# Side-chain edits at a nanobody interface with bacterial HPr

A glutamate projects from a helix of the target, a bacterial HPr family phosphocarrier protein, and meets arginine and tyrosine side chains of the starting nanobody. The rest of the site is mostly helical, mixing polar residues with a hydrophobic patch. All structures and effects on binding described here are computed predictions rather than measurements.

Target sequence: MDAAETTLEIKNRLGLHLRAASTLAQALRQFSSAVTLSNGAQQVNARSVTSLMMLGAGQGTKLKVRAEGSDAQEALSALKSLFESRFGEE

Starting nanobody: QVQLQESGGGLVQAGGSLRLSCAASGYTSSIINMGWYRQAPGKEREFVAAIFNSGNTDYADSVKGRFTISRDNAKNTVYLQMNSLKPEDTAVYYCAAYTIRLGRLYRYWGQGTQVTVSS

Folding the sequences together gives this model.
């Protein structure tokens, strides 16, 4: 079982609000790895929109992202793409 | 609605070099990154390299220092320069692109190009 982790920064103005959280969870439907996000105080399942929003991650927040599974590096690459693109927002 | 076409695969001796190309067509303005994956017989597909719209790059540990991803924005084309090739690099190499549209992430694949590294 592979594991990978990285730190990603929230770059969109509204942060991890409903739309961004939904996009993140949707993207993970393409992968089987278990993915968690952590702000240092909380760890949440990245497939749960409600849990993602509870992180309260605003613009500039750095999140530790951990993936466990055979496609862990693919999943992290997809999430890095979302963060780099500001979730398709400003 | 993004189509990806790879080229440049082939047979090469260990220690040699190849350069793969991937041209994107269709709704390319929505592409947020492009990259390369590979799959050897009997193994799971694995990430190789990616280049983001920002110009940032990312590489799998197994290829760092040997492979370089680059992009020609004018042609919507990415390249993978593969140097110091080893037999374990033998695989079908797939180009991939991610797009984002209406809050959804989509992933597109090319058909793959075979790279074979002989000892």
């Amino acid at each position: 079982m592979d594991a990978a982790e990285t730190t990603l920064e929230i770059k969109n103005r509204l942060g991890l609000h409903l739309r961004a959280a939904s996009t993140l969870a949707q993207a993970l439907r393409q992968f089987s790895s278990a993915v968690t996000l952590s702000n240092g105080a909380q760890q949440v399942n990245a497939r749960s929109v409600t849990s993602l929003m509870m992180l309260g991650a605003g613009q500039g927040t750095k999140l530790k992202v951990r993936a466990e599974g055979s496609d862990a590096q693919e999943a992290l690459s997809a999430l890095k793409s979302l963060f780099e693109s500001r979730f398709g927002e400003e | 609605q993004v189509q990806l076409q790879e080229s440049g695969g082939g047979l090469v001796q260990a220690g040699g070099s190849l350069r793969l190309s991937c041209a994107a067509s269709g709704y390319t303005s929505s592409i947020i990154n492009m990259g390369w994956y590979r799959q050897a017989p009997g193994k799971e597909r694995e990430f190789v390299a990616a280049i983001f719209n920002s110009g940032n790059t990312d590489y799998a540990d197994s290829v760092k220092g040997r492979f370089t991803i680059s992009r020609d924005n004018a042609k919507n084309t990415v390249y993978l320069q593969m140097n110091s090739l080893k037999p374990e690099d033998t695989a079908v190499y797939y180009c991939a692109a991610y797009t984002i549209r209406l809050g959804r992430l989509y992933r597109y694949w090319g058909q793959g190009t075979q790279v074979t590294v002989s000892s």

Numbering is sequential along each chain and follows no antibody scheme.

## CDR1 and the neighbouring loops

The first mutant carries N33Q in CDR1, where binder Asn33 hydrogen-bonds to target Ser81. The edit is predicted to boost binding, and this mutant becomes the current lead. Gln33 keeps that bond and also reaches the side chain and backbone of target Ser77, probably thanks to its extra methylene group.

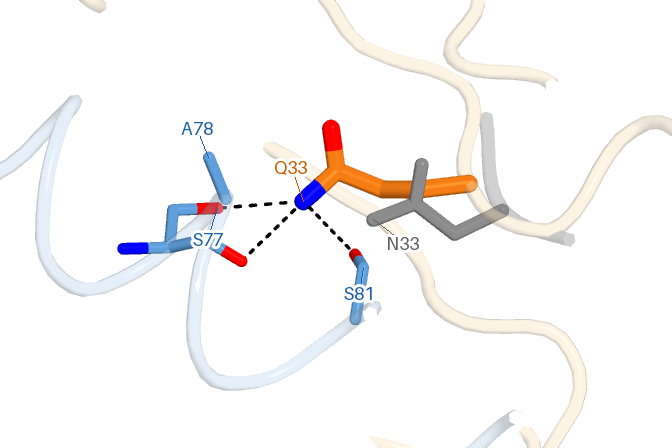
N33Q is shown with the old side chain in gray, the new one in orange, and target Ser77, Ala78 and Ser81 in blue. Dashes in these pictures mark polar contacts in a single prediction; a bond that most other predictions lack is treated as absent in the text.

I32Q, Q33M and I100Q together replace binder Ile32, which rests on target Ser81 and Ser85, the newly bonded Gln33, and CDR3 Ile100, which lies against target Phe87 and Gly88. Predicted binding diminishes sharply, and the edits are dropped. No reliable pose emerges. Losing hydrophobic packing and the Gln33 amide could both matter, but their effects cannot be separated.

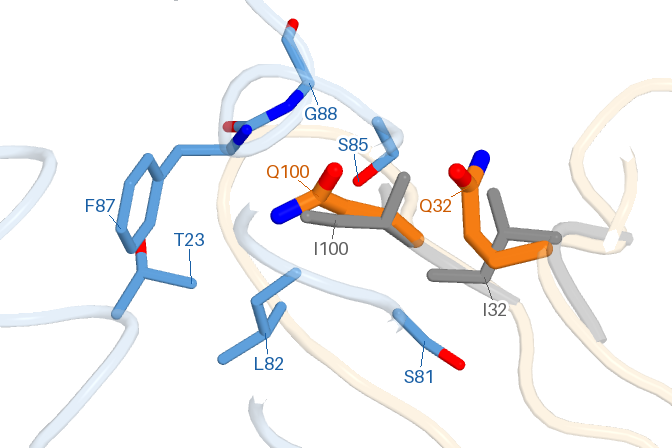
I100Q and I32Q are overlaid on the current lead's pose near target Ser81, Ser85, Phe87 and Gly88.

Another mutant combines I32T and I100W, at those same packing positions, with L105D. Binder Leu105 touches target Ala27 and Leu82, and its backbone bonds to target Gln26. This set is predicted to diminish binding greatly and is discarded. Its placement is uncertain, though a carboxylate on a nonpolar surface and a bulky tryptophan are plausible liabilities.

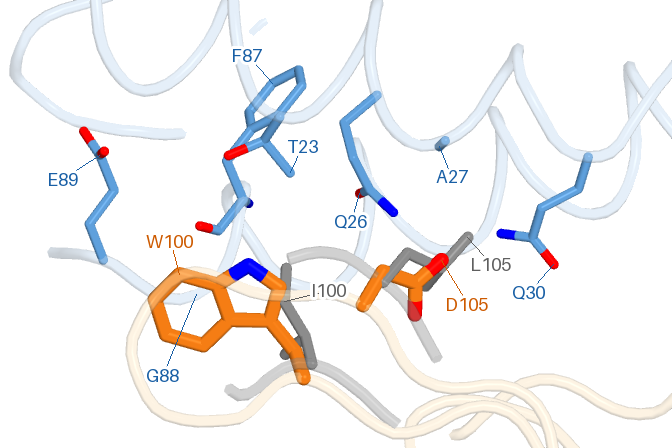
L105D and I100W are superimposed on the current lead's pose beside target Gln26, Ala27, Phe87 and Gly88.

In CDR2, S54H replaces a serine that hydrogen-bonds to target Glu84. The edit diminishes predicted binding, so Ser54 stays. His54 only grazes the glutamate, suggesting that its ring fits poorly where the small hydroxyl sits.

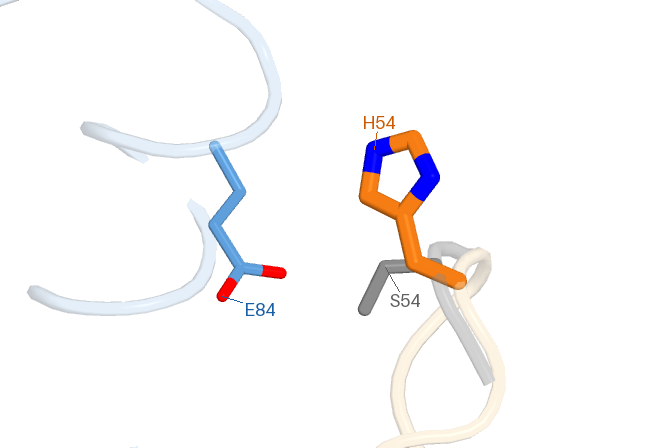
S54H is shown next to target Glu84.

## The hydrophobic patch and its flanks

F52D, L105H and R107K come as a set. Binder Phe52 lies across target Lys80, Ser81 and Glu84, while binder Leu105 covers target Ala27 and Leu82. Binder Arg107 leans on target Phe31 and forms a salt bridge with target Glu74. The mutant is predicted to diminish binding severely and is not kept. Without a dependable pose the cause stays open, although Asp52 would bring negative charge close to target Glu84.

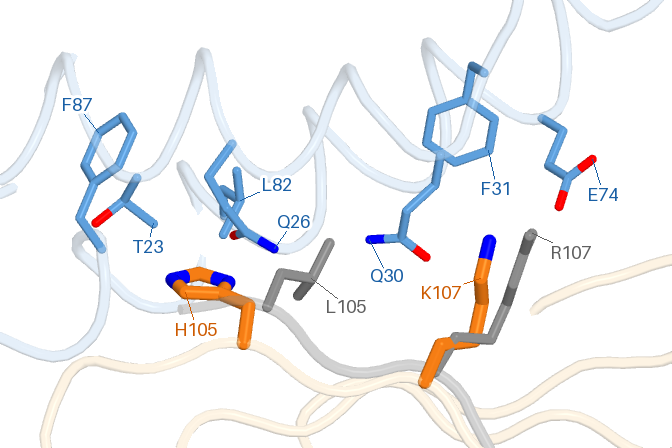
L105H and R107K are laid onto the current lead's pose among target Gln26, Phe31, Glu74 and Leu82.

I100L moves the branch point of the binder side chain that meets target Phe87 and Gly88. A boost in predicted binding makes this mutant the current lead. Leu100 retains target Phe87 and trades Gly88 for Leu82, so its shape appears to suit the hydrophobic patch better.

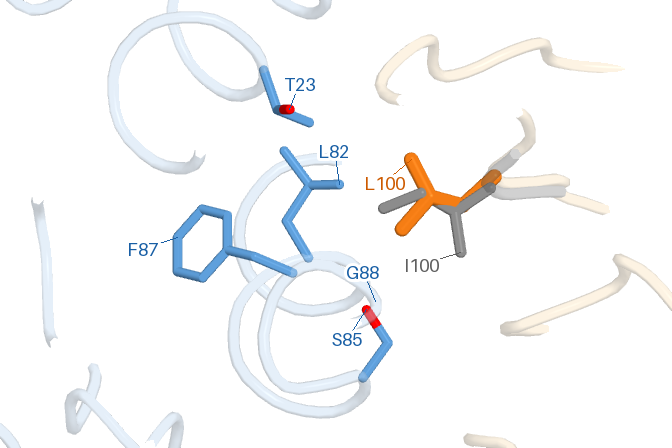
I100L is shown with target Leu82, Phe87 and Gly88.

The next mutant joins F52D with L105V and R107T. Beforehand, binder Phe52 and Arg107 hold the contacts described above, and binder Leu105 touches target Ala27, Ala78 and Leu82. Binding is predicted to diminish steeply, leaving the current lead in place. The complex cannot be modelled with confidence, but repulsion from target Glu84 and loss of the salt bridge may contribute.

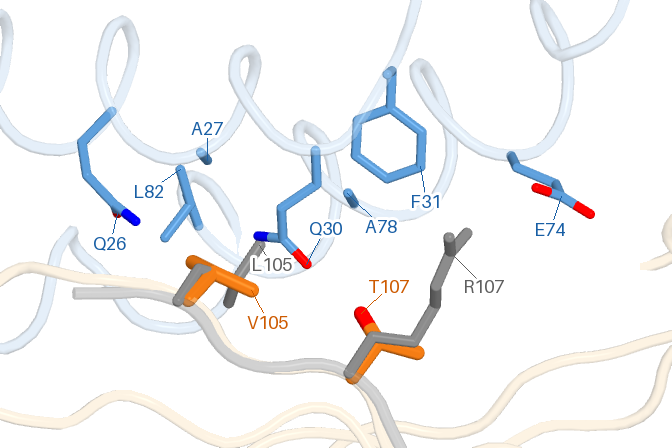
L105V and R107T are overlaid on the current lead's pose near target Ala27, Phe31, Glu74 and Leu82.

F52S, R104I and Y106S remove the binder's ring beside target Glu84, an arginine that rests on target Gln26 near Arg29, and a tyrosine that skims target Gln30. Together they are predicted to boost binding, and all pass into the current lead. Ser52 hydrogen-bonds to Glu84, Ile104 stays against Gln26, and Ser106 makes no lasting contact. Target Ser77 gains a bond with binder Asp58 and recovers its backbone bond with binder Gln33, while binder Leu105 leaves target Leu82. The benefit may come from the new bonds, from relieving repulsion between the arginines, or from both.

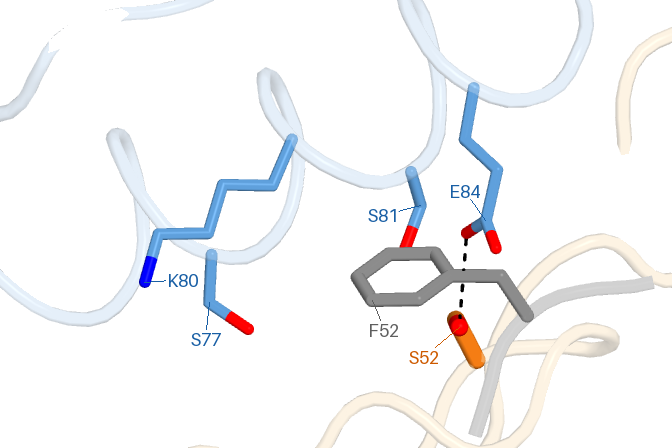
F52S is shown facing target Ser77, Lys80, Ser81 and Glu84.

## Around target Glu74, Glu84 and Gln26

S54N, Y98V and R107N alter the binder's contacts with both glutamates. Ser54 bonds to target Glu84, Tyr98 touches target Phe31 and Ala78 and bonds to Glu74, and Arg107 pairs with Glu74. This combination greatly diminishes predicted binding and is set aside. It yields no trustworthy pose, though removing the tyrosine and arginine together would probably leave Glu74 poorly partnered.

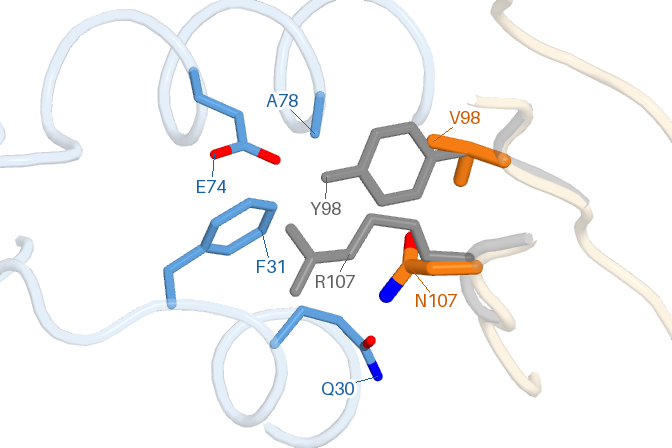
Y98V and R107N are superimposed on the current lead's pose by target Phe31, Glu74 and Ala78.

S54G removes the binder's Ser54 hydroxyl, a partner of target Glu84. Predicted binding is essentially unchanged, and the serine is retained. Gly54 bonds to the glutamate through its backbone, which may substitute for the missing side chain.

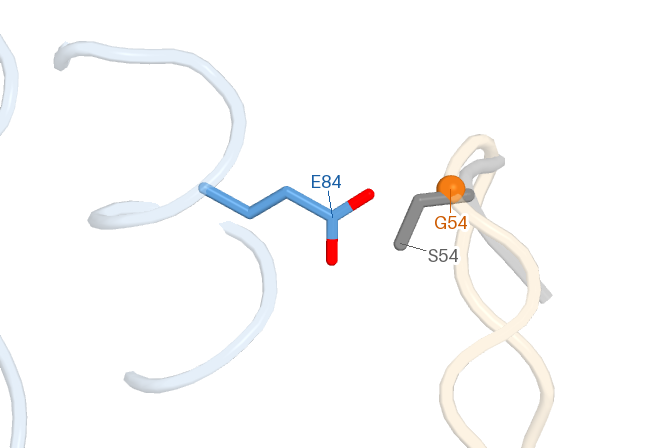
S54G is shown beside target Glu84.

Y98L exchanges the binder tyrosine that contacts target Phe31, Glu74 and Ala78 for an aliphatic residue. The mutant is predicted to bind about as well as the current lead and is not adopted. Leu98 touches only Ala78, implying that the ring and its bond to Glu74 are dispensable here.

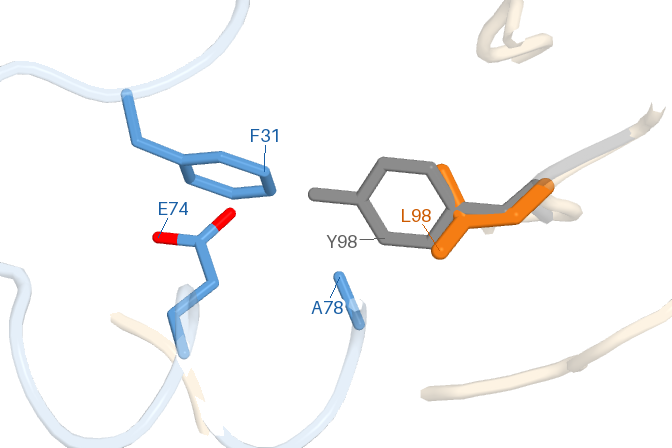
Y98L is shown with target Phe31, Glu74 and Ala78.

N53A shortens a CDR2 residue that has no persistent contact with the target. It leaves predicted binding about level, so Asn53 remains. Ala53 likewise stays clear of the target, and a new contact between binder Ile32 and target Leu82 brings no evident gain.

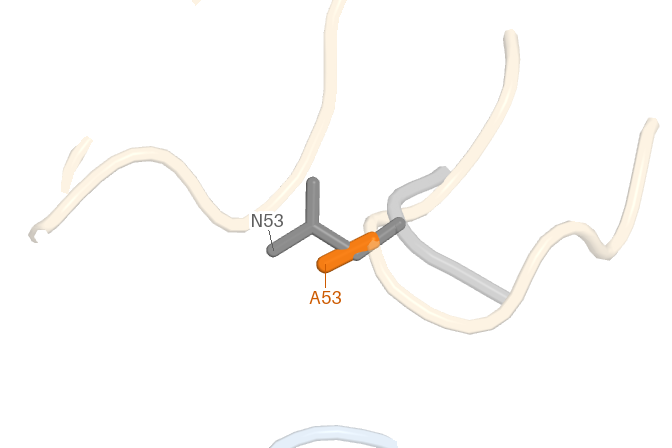
N53A is shown with no target residue near enough to draw.

N56S, I104L and S106L change binder Asn56, which brushes target Glu84, binder Ile104, which lies on target Gln26, and the unengaged binder Ser106. No appreciable change in binding is predicted, and the current lead stands. Ser56 bonds to Glu84, Leu104 keeps Gln26, Leu106 just reaches target Gln30, and the backbone of binder Thr57 bonds to target Lys80. These added contacts do not explain the flat result.

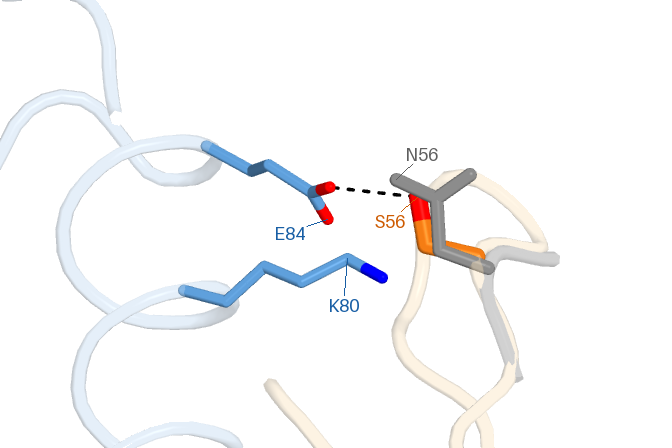
N56S is shown near target Lys80 and Glu84.

I104V trims the binder side chain resting on target Gln26. Predicted binding holds steady, and Ile104 is kept. Valine makes the same contact, so this position seems tolerant of different aliphatic shapes.

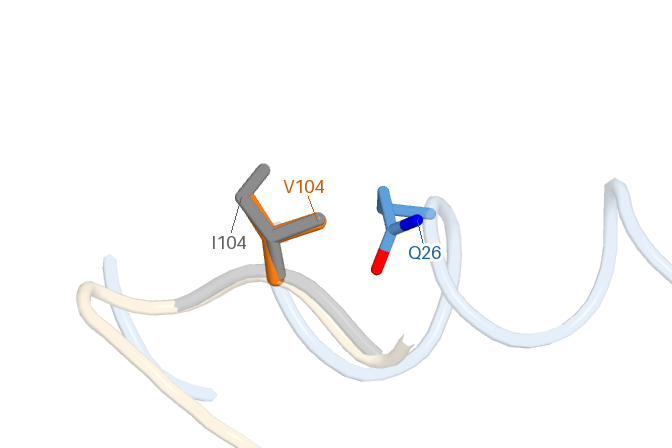
I104V is shown against target Gln26.

N56S returns alongside Y98F and L102R. Binder Asn56 makes only glancing contact with target Glu84, binder Tyr98 engages target Phe31, Glu74 and Ala78, and binder Leu102 has no stable partner. The combination is predicted to boost binding and becomes the current lead. Ser56 bonds to Glu84, and Phe98 keeps the ring's packing without the bond to Glu74. Arg102 remains unengaged, while binder Ile32 picks up target Leu82. No single edit can be credited, particularly since N56S also appears in a neutral mutant.

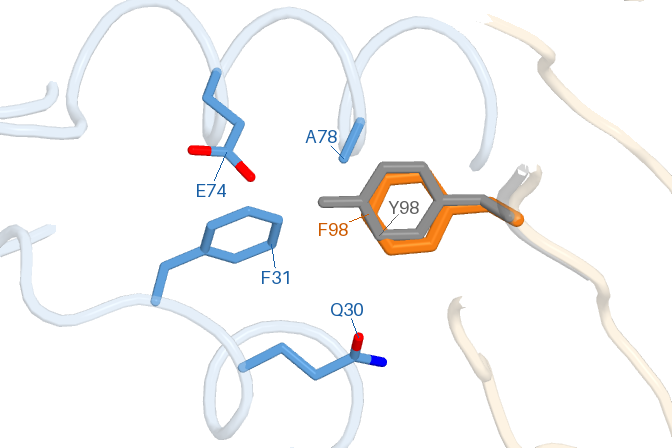
Y98F is shown among target Gln30, Phe31, Glu74 and Ala78.

S54N, now alone, puts an amide in place of the binder hydroxyl bonded to target Glu84. The predicted effect on binding is neutral, and the edit is not carried forward. Asn54 rests against the glutamate without a hydrogen bond, perhaps tolerated because binder Ser52 and Ser56 can satisfy the carboxylate.

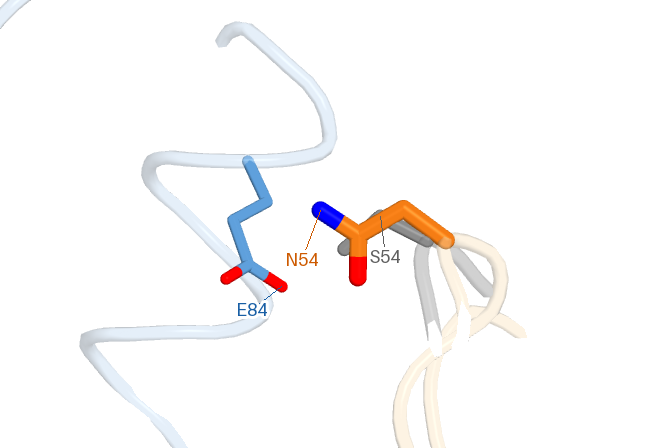
S54N is shown alongside target Glu84.

R107H replaces the binder arginine that pairs with target Glu74 and bonds to the backbone of target Gln30. This edit alone is predicted to diminish binding greatly, so Arg107 stays. His107 hardly reaches either partner, and binder Ile104 loses contact with target Gln26. A shorter, mostly uncharged side chain probably cannot bridge these points and steady CDR3.

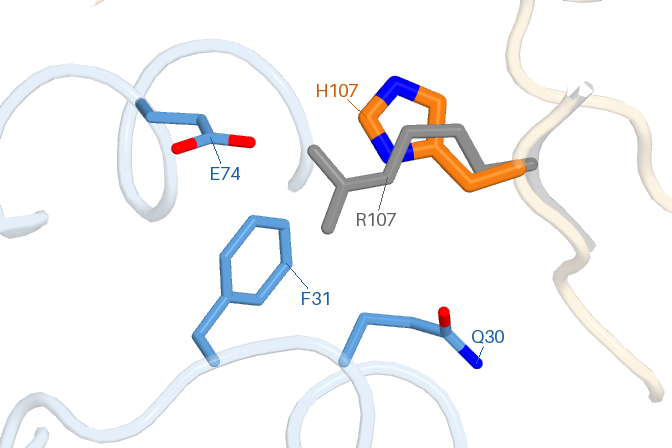
R107H is shown with target Gln30, Phe31 and Glu74.

## The whole interface

The best design carries N33Q, F52S, N56S, Y98F, I100L, L102R, R104I and Y106S. Together these edits are predicted to boost binding greatly over the starting nanobody, and the interface is modelled with confidence.

Final nanobody: QVQLQESGGGLVQAGGSLRLSCAASGYTSSIIQMGWYRQAPGKEREFVAAISNSGSTDYADSVKGRFTISRDNAKNTVYLQMNSLKPEDTAVYYCAAFTLRRGILSRYWGQGTQVTVSS

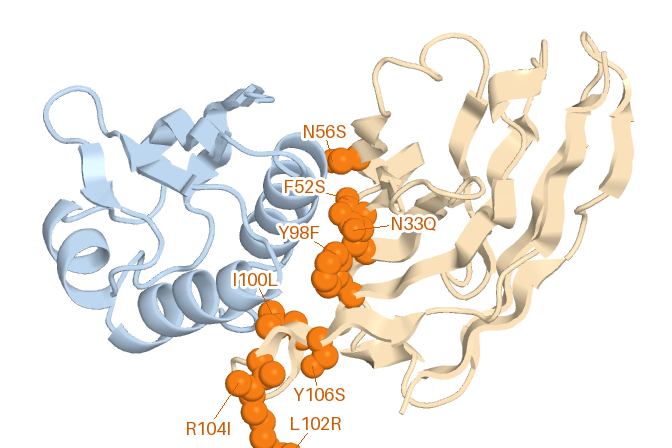
The final complex is shown with the target in pale blue, the binder in pale orange, and side chains that differ from the start as orange spheres.

The predictions favor a binder with a long, positively charged side chain at position 107, where arginine links target Glu74 and Gln30. They also favor glutamine at binder position 33, spanning target Ser77 and Ser81, and leucine at position 100, against target Leu82 and Phe87. Single edits support each of these choices.

Small hydrogen-bond donors at binder positions 52, 54 and 56 appear to suit target Glu84, with binder Asp58 pairing with target Lys80 nearby. Hydrophobic side chains at binder positions 32, 98, 104 and 105 complete the packing, with some freedom of shape at 98 and 104.

The clearest things to avoid are histidine at binder position 107 and, less severely, at 54. On the weaker evidence of combined edits, the predictions also disfavor aspartate at 52, polar replacements at 32, 100 or 105, arginine at 104, and the other substitutes tried for Arg107, including lysine.